Q: How does a small protein hold on to a surface where leucines and a tyrosine lie among charged side chains? Oily groups favor burial, while charges need water or a partner. That is the problem at this site on the elongation factor SelB fourth winged-helix domain-containing protein from Enterococcus hirae.

The target sequence is: MIQLLKKFNVIKEQQKRLSVYDFQVQFNSYQQVAKQKIERYLKNSGYMPIKKEELALLDKNAEEVLEALDATSAVFLTHEYVLSGKIYQQAIQQIRTYIKKNKKMTLADFLDMTNSSRKASMLILESIDKLGITKRVENYRILEKQEGD

The starting design, a 74-residue minibinder, is: DAEAVEKLLRIFIKNTKKGSHEWRVLKLLLRELQRIKKAGDKKALRKLRQRVIRIIAVFYDIEQDDIEAWLASQ

Structure prediction before any mutation:
Amino acid sequence: MIQLLKKFNVIKEQQKRLSVYDFQVQFNSYQQVAKQKIERYLKNSGYMPIKKEELALLDKNAEEVLEALDATSAVFLTHEYVLSGKIYQQAIQQIRTYIKKNKKMTLADFLDMTNSSRKASMLILESIDKLGITKRVENYRILEKQEGD
Amino acid sequence: DAEAVEKLLRIFIKNTKKGSHEWRVLKLLLRELQRIKKAGDKKALRKLRQRVIRIIAVFYDIEQDDIEAWLASQ
Repeated sequence: MIQLLKKFNVIKEQQKRLSVYDFQVQFNSYQQVAKQKIERYLKNSGYMPIKKEELALLDKNAEEVLEALDATSAVFLTHEYVLSGKIYQQAIQQIRTYIKKNKKMTLADFLDMTNSSRKASMLILESIDKLGITKRVENYRILEKQEGD
Repeated sequence: DAEAVEKLLRIFIKNTKKGSHEWRVLKLLLRELQRIKKAGDKKALRKLRQRVIRIIAVFYDIEQDDIEAWLASQ
């Protein structure tokens, strides 16, 4: 019972369209379709972040689902730009590997690594800096020292 | 090319249930395309072309490469 409350908005919608004898799987099915469309669109975009308003066009339920996606599916780099959660983790892993080997990473290094645009790279790198994984020093980045090491 | 993108949109609009979500989004994209064609904005055209491809791929479960190949053949 408590696990079903995770989808509070979904439960509210089910009450309006309830089939008396059926569990509310149909709501989950509609939202699951919207989630799959978002995930596919983001996967197809690769390292190019996508505006939230563009994702909202993918399905009539996309806007509500997008706000509920976990970080493995989607990451808001800013309030406006979204990246695939899998691509985001790939970027972090590539950055850690690169800096461990080369001591530092420039924007140009990251552009080459991802074959992305300057704007896309800046959005991604700034988000990763905010996580405390990397630190910008002038025109390059280093790995941030982890607390408790 | 703008004409190929317009042809693509009109084909899918014709073959999509009138009034559906997909139909309404495709009509919106077509209006945007017409505005961009009149303005002659080549940068906006390239951006819209890629958005149209990504949206159609998701709406109709088509590979982006197949849409690209069709556009190139026009």

A: Much of the starting interface comes from binder helix 3. Its I55 and V58 lie against target Y41, F59 meets target L58, and R51 and R54 form salt bridges with target E54. Helix 2, a loop and helix 4 add further contacts. All structures and binding effects here are computed estimates that only experiments could confirm. Each step makes substitutions in the baseline, meaning the best binder so far.

Q: What does R54K+V58E do?

A: It brings a large predicted loss. In the baseline, binder R54 lies against target Y41 and hydrogen bonds to it, besides pairing with target E54. Binder V58 nestles among target K37, R40 and Y41. The variant has no reliable placement, so neither substitution can be singled out, though a charge in the valine's sheltered spot may be costly.

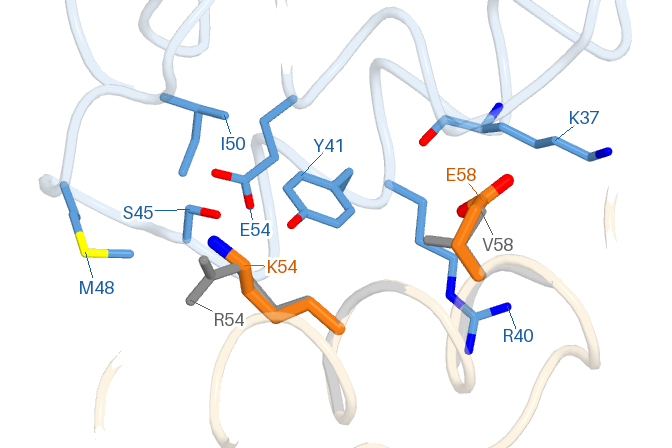
R54K+V58E laid onto the baseline pose near target K37, R40, Y41 and E54, with old side chains gray, new ones orange and target residues blue. In every panel, a dashed line is a polar contact in that particular model; the text counts only contacts that most of the models share.

Q: And R54V alone?

A: It scores far below the baseline, and its position on the target is uncertain. Valine cannot supply arginine's hydrogen bond or salt bridge, and its branching next to the backbone suits helices poorly. This step does not show which of those matters.

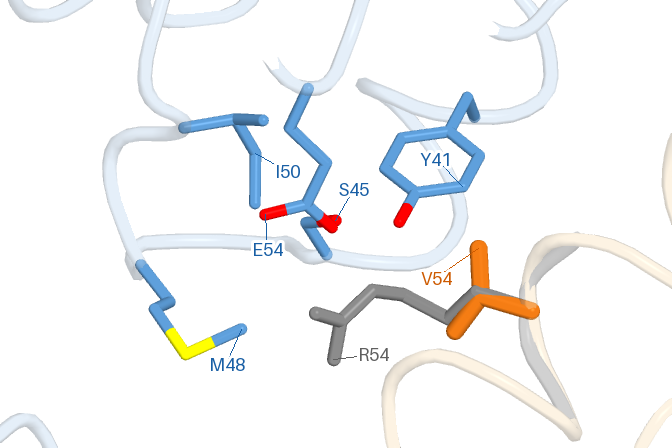
R54V laid onto the baseline pose beside target Y41 and E54.

Q: How does H21F+R51F fare?

A: The pair is predicted to bind far worse. Binder H21, on helix 2, hydrogen bonds to the backbone of target L57 and touches target D59 and K60, while binder R51 pairs with target E54. Phenylalanine side chains can make neither polar interaction, but without a dependable model of the complex, the cause stays open.

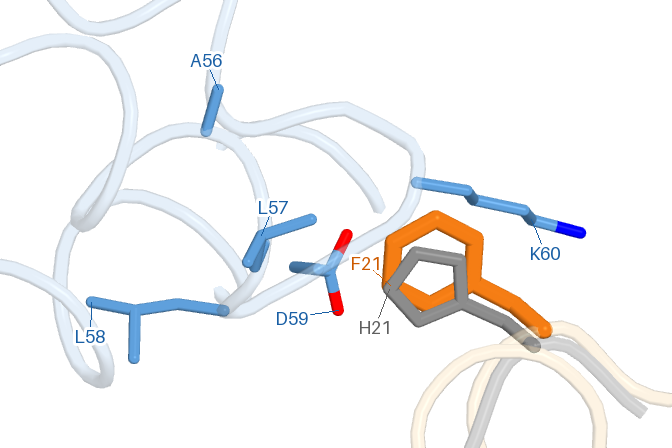
H21F beside target L57, L58, D59 and K60.

Q: What about F59H?

A: It is predicted to diminish binding greatly. Binder F59 rests against target L58. Histidine keeps that contact and hydrogen bonds to the backbones of target L57 and L58, while its own backbone bonds to target Q15. Added hydrogen bonds need not be a net benefit: a polar ring must shed water to make them, and it may cover leucine less well.

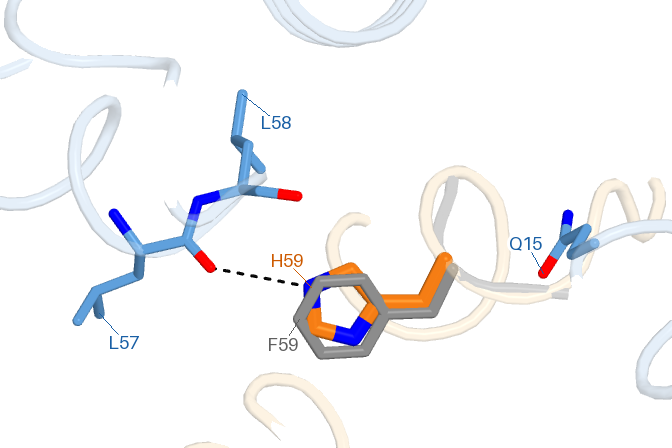
F59H near target Q15, L57 and L58, with the old binder laid onto the new pose.

Q: What comes of V25M+V58L+D61W?

A: This is a much poorer predicted binder. In the baseline, binder V25 on helix 2 only grazes target L57, V58 fits among target side chains, and loop residue D61 forms a salt bridge with target R40. Every replacement is larger, so crowding is plausible, as is a cost from losing the charge. No trustworthy arrangement emerges to settle it.

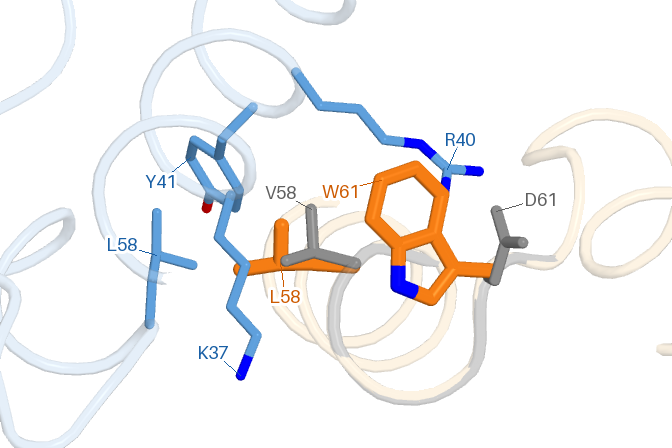
V58L+D61W laid onto the baseline pose near target K37, R40, Y41 and L58.

Q: And F59V+D61H+I62V?

A: The predicted loss is large. Binder V59 hardly reaches target L58, and H61 gives up the salt bridge to target R40, although V62 keeps the loop's backbone hydrogen bond to that arginine. Binder E63 picks up a bridge to target R40, while E22 loses its bridge to target K37. Uncovering the leucine may contribute, but it is not isolated here.

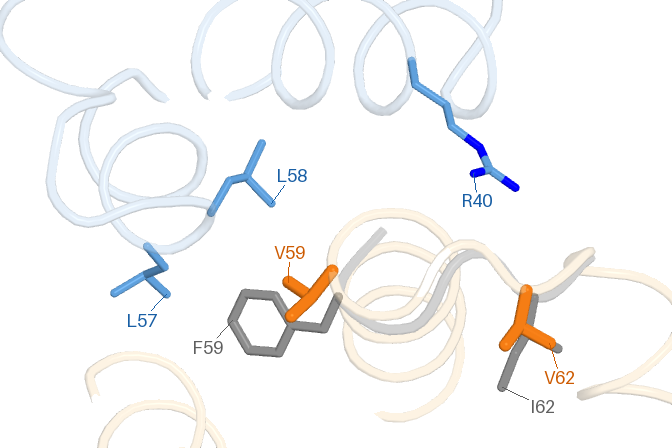
F59V+I62V with target R40, L57 and L58.

Q: What happens with D61E?

A: It scores about level with the baseline, which stays in place. The longer side chain no longer pairs with target R40 and only brushes target I11. That suggests the salt bridge from binder D61 is not essential.

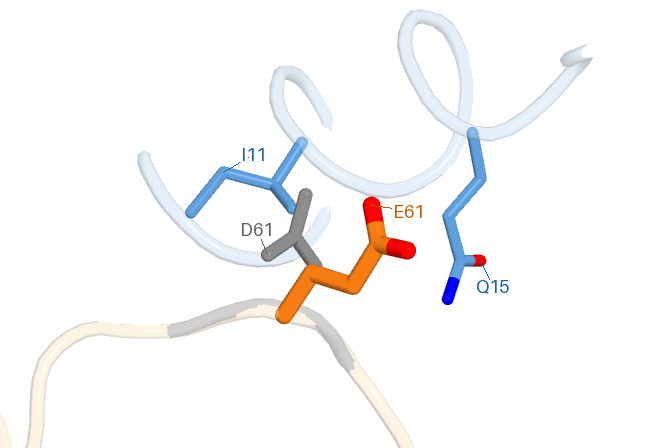
D61E near target I11 and Q15, with the old binder laid onto the new pose.

Q: And D61F at the same position?

A: It is predicted to bind worse. The ring trades the salt bridge for packing against target I11, Q15 and R40. Binder F12 and Y60 also reach target L4 and F8, respectively, and binder E63 pairs with target R40. These added contacts do not explain the loss.

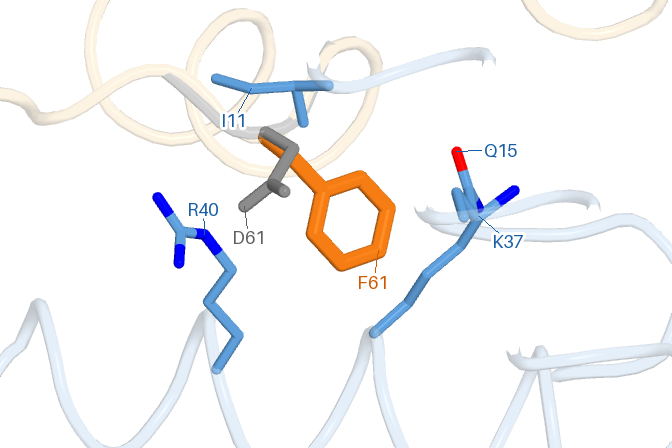
D61F near target I11, Q15 and R40, with the old binder laid onto the new pose.

Q: What does H21F+R51I do?

A: It gives a predicted gain and becomes the baseline. Binder F21 gives up histidine's hydrogen bond and lies along target L57, L58, D59 and K60. Binder I51 still touches target E54, without a salt bridge. Binder I55 now meets target L57, and V58 meets target L58, suggesting better burial of the leucines. This variant differs from H21F+R51F only at position 51, so isoleucine is favored over phenylalanine there, perhaps because it fits more easily.

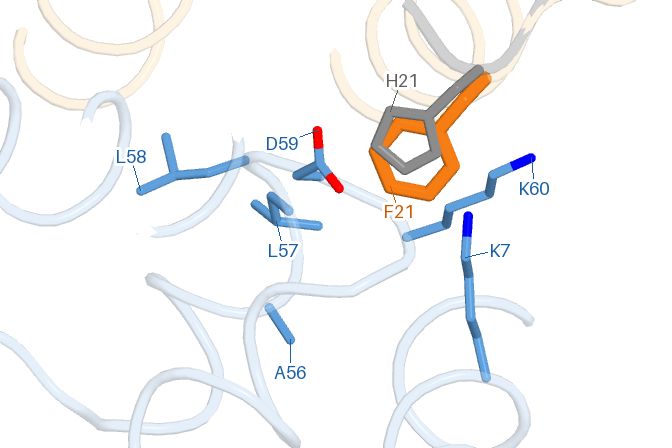
H21F near target L57, L58, D59 and K60, with the old binder laid onto the new pose.

Q: How does R54G fare on that baseline?

A: It is predicted to boost binding and is carried forward. Arginine's contacts with target Y41, S45 and E54 dwindle to a faint touch on Y41. The binder also loses E22's bridge to target K37, I55's packing against target Y41 and Q64's hydrogen bond to the backbone of target N44. The contacts do not explain this gain. It does caution against blaming the R54V result simply on missing arginine contacts, although the surrounding sequence now differs.

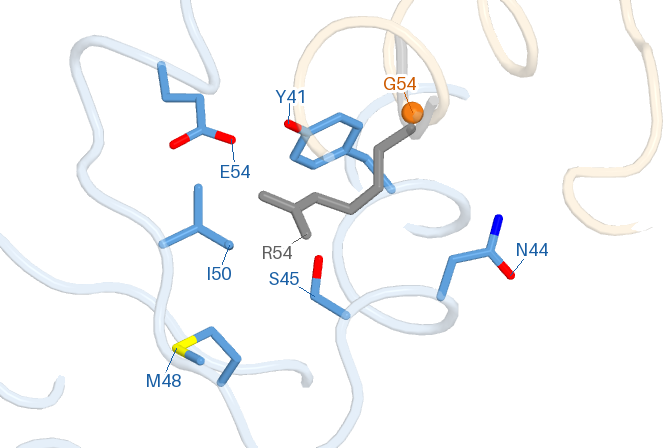
R54G with target Y41, N44, S45 and E54.

Q: What about F21I+A57R+V58Q?

A: That scores far below the baseline. Binder F21 had covered target L57, D59 and K60, V58 had sat among target K37, R40, Y41 and L58, and A57 on helix 3 had skimmed target R40. The variant cannot be placed reliably. Arginine beside arginine might repel, and polar glutamine may suit the valine's niche poorly.

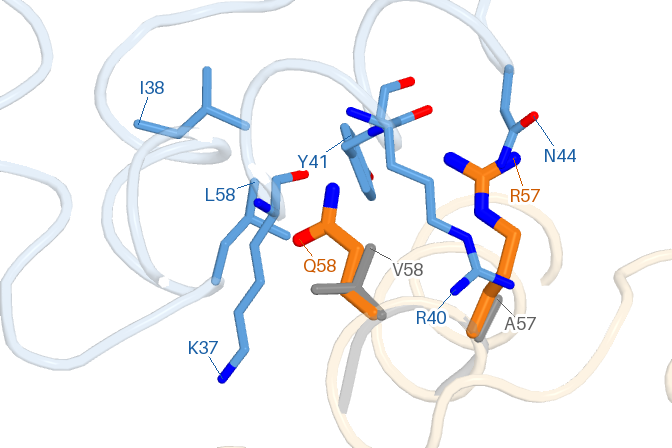
A57R+V58Q laid onto the baseline pose near target K37, R40, Y41 and L58.

Q: And G54Y+D61Q?

A: A large predicted loss follows, leaving the bound arrangement unclear. Tyrosine adds a bulky ring where binder G54 just reaches target Y41, and glutamine removes the charge facing target R40. Since D61E sheds that bridge at no evident cost, the tyrosine is a reasonable suspect, though an unproven one.

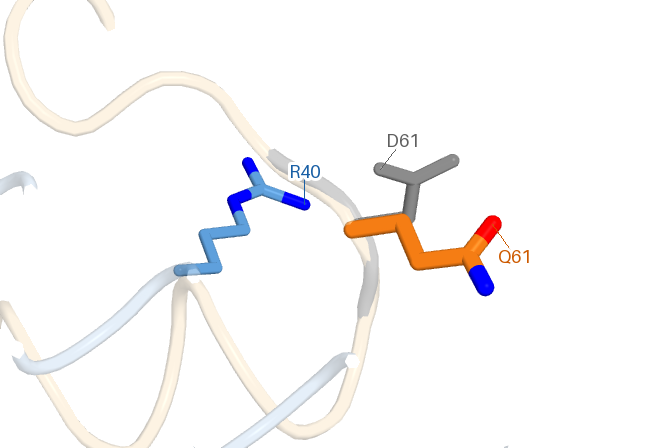
D61Q laid onto the baseline pose beside target R40.

Q: What is the result of F21M+F59V?

A: The variant is a far poorer predicted binder, with no settled position on the target. It loses the binder rings that lie against target L57 and L58. Flexible methionine and short valine may cover that patch less well, and F59V also features in an earlier large loss.

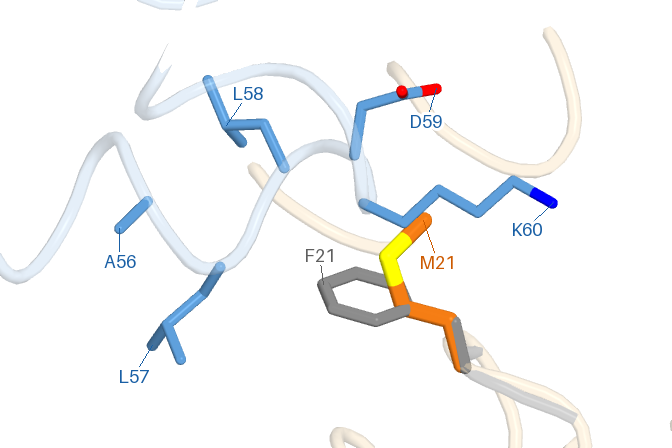
F21M laid onto the baseline pose near target L57, L58, D59 and K60.

Q: How about E22W+V58W?

A: It is predicted to diminish binding sharply. Binder E22, on helix 2, has only marginal contact with target K37 in this baseline, whereas V58 is surrounded by target K37, R40, Y41 and L58. Tryptophan may be too large for the valine's space, but there is no credible complex in which to check.

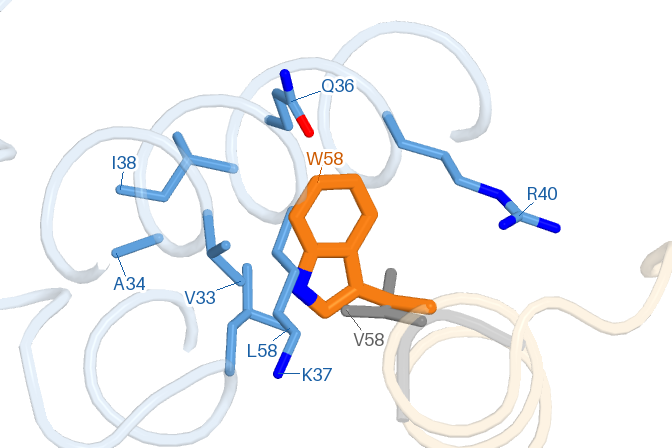
V58W laid onto the baseline pose among target K37, I38, R40 and L58.

Q: What does K18R+Q50R+Q64P do?

A: It makes a better predicted binder, and all three substitutions join the baseline. On helix 3, binder Q50 had no lasting contact, but R50 lies against target M48 and forms a salt bridge with target E54. Binder P64 on helix 4 touches target N44, as glutamine did, and loop position 18 has no steady partner either way. The binder shifts, restoring E22's bridge to target K37 and I55's contact with target Y41. R50 is an appealing explanation, since it gives target E54 a positive partner again, but its effect is not isolated.

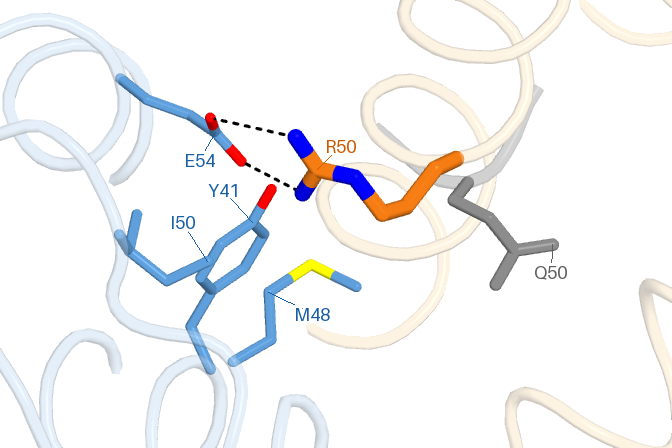
Q50R with target Y41, M48, I50 and E54.

Q: And G54I+F59S?

A: This pair is predicted to bind much worse. Binder I54 gains packing against target Y41, and A57's backbone bonds to target R40, but S59 scarcely reaches target L58. Binder E22, I55 and P64 lose their respective contacts with target K37, Y41 and N44. A small polar serine probably covers leucine poorly, and isoleucine may displace its neighbors.

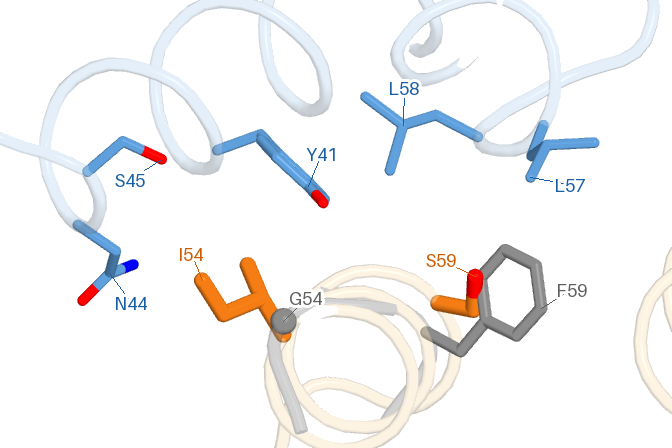
G54I+F59S with target Y41, N44, L57 and L58.

Q: What happens with R18K+I55V+P64E?

A: Predicted binding is essentially unchanged, so the baseline stays. Binder position 18 still lacks a steady contact, and E64 touches target N44 as proline does. Where binder I55 rests against target Y41 and L57, valine only skims them and L58, and binder V58 loses target L58. In this combination, the lighter packing appears tolerable.

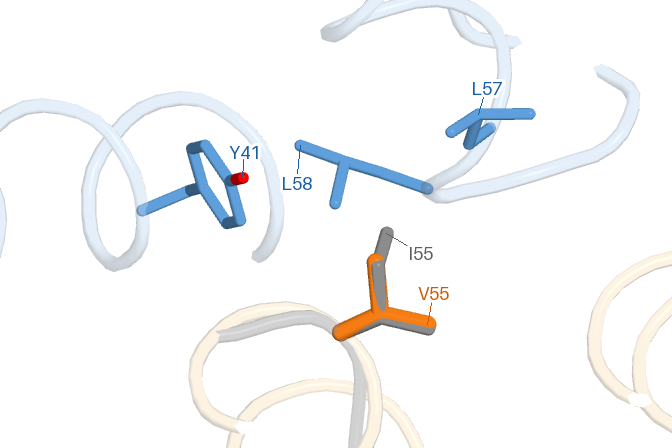
I55V near target Y41, L57 and L58, with the old binder laid onto the new pose.

Q: How does G54M+I55V+I62P fare?

A: It scores below the baseline. Binder M54 reaches target Y41, N44 and S45, where glycine offered little, while V55 loosens contact with target Y41 and L57. The backbones of binder A57, D61 and P62 gain hydrogen bonds to target R40. The contacts give no clear reason for the loss, though I55V's presence in a neutral step points tentatively toward the other substitutions.

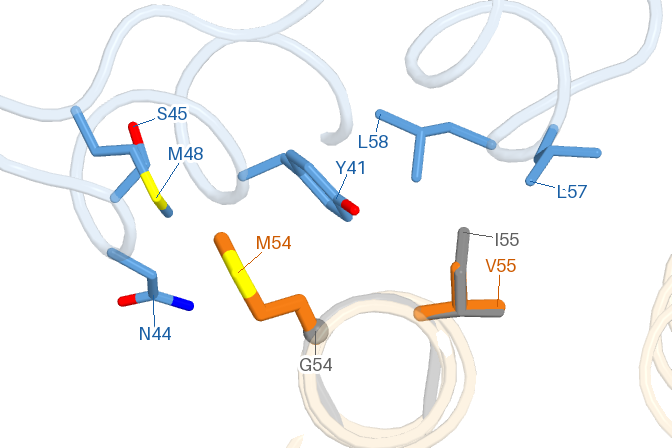
G54M+I55V with target Y41, N44, S45, L57 and L58.

Q: And R50L+I55P+P64A?

A: That is a large predicted loss, and no convincing complex forms in the model. Leucine cannot keep binder R50's salt bridge to target E54, and alanine replaces the proline touching target N44. Proline at binder position 55 removes the isoleucine facing target Y41 and L57. Lacking a backbone NH, it may also disrupt helix 3.

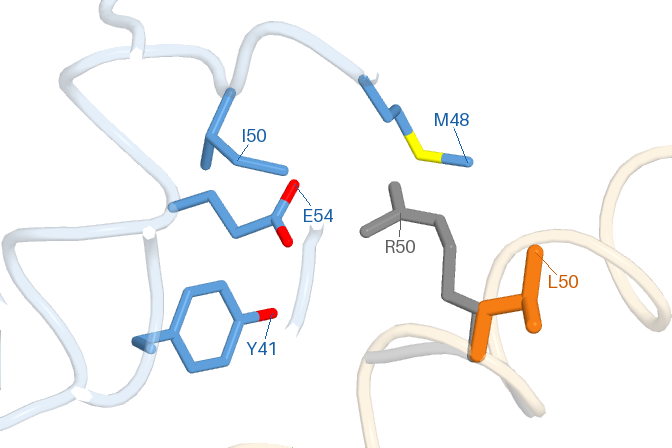
R50L laid onto the baseline pose near target M48 and E54.

Q: Which design comes out best overall?

A: The one carrying K18R+H21F+Q50R+R51I+R54G+Q64P. It is predicted to bind far better than the start, and its interface is modelled with confidence.

Its sequence is: DAEAVEKLLRIFIKNTKRGSFEWRVLKLLLRELQRIKKAGDKKALRKLRRIVIGIIAVFYDIEPDDIEAWLASQ

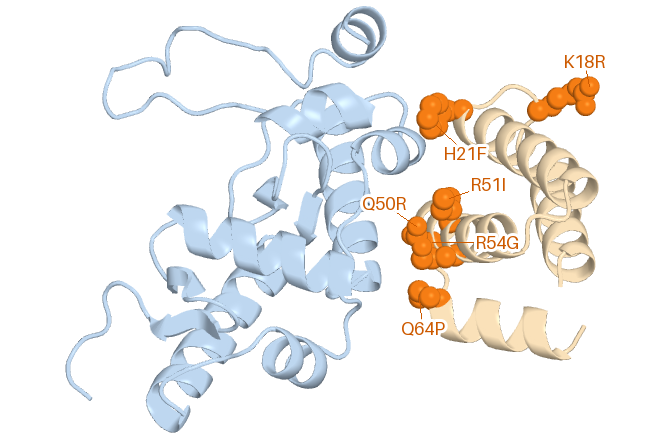
The whole final complex, with the target pale blue, the binder pale orange and side chains that differ from the start as orange spheres.

Q: What does this target want from a binder?

A: The predictions favor nonpolar cover for target Y41, L57 and L58, supplied by phenylalanines at binder positions 21 and 59, a compact valine at 58, and isoleucine or possibly valine at 55. Position 59 has the most direct support, since the others change only in combinations. Isoleucine is favored over phenylalanine at binder position 51, and glycine over arginine at 54 once F21 and I51 are present.

Around that core, the favored design matches charges: binder R50 with target E54, E22 with target K37, and D61 with target R40, although glutamate serves about as well at 61. Binder position 64 touches target N44 with varied side chains. Binder K47 remains near target K51, a possible repulsion that no step examines.

The predictions argue against small or polar residues at binder position 59 and aromatic ones at 61. They also disfavor valine at 54 and, less certainly, other added bulk there, bulky or polar residues at 58, and proline within helix 3. Extra contacts alone are no assurance of a predicted gain.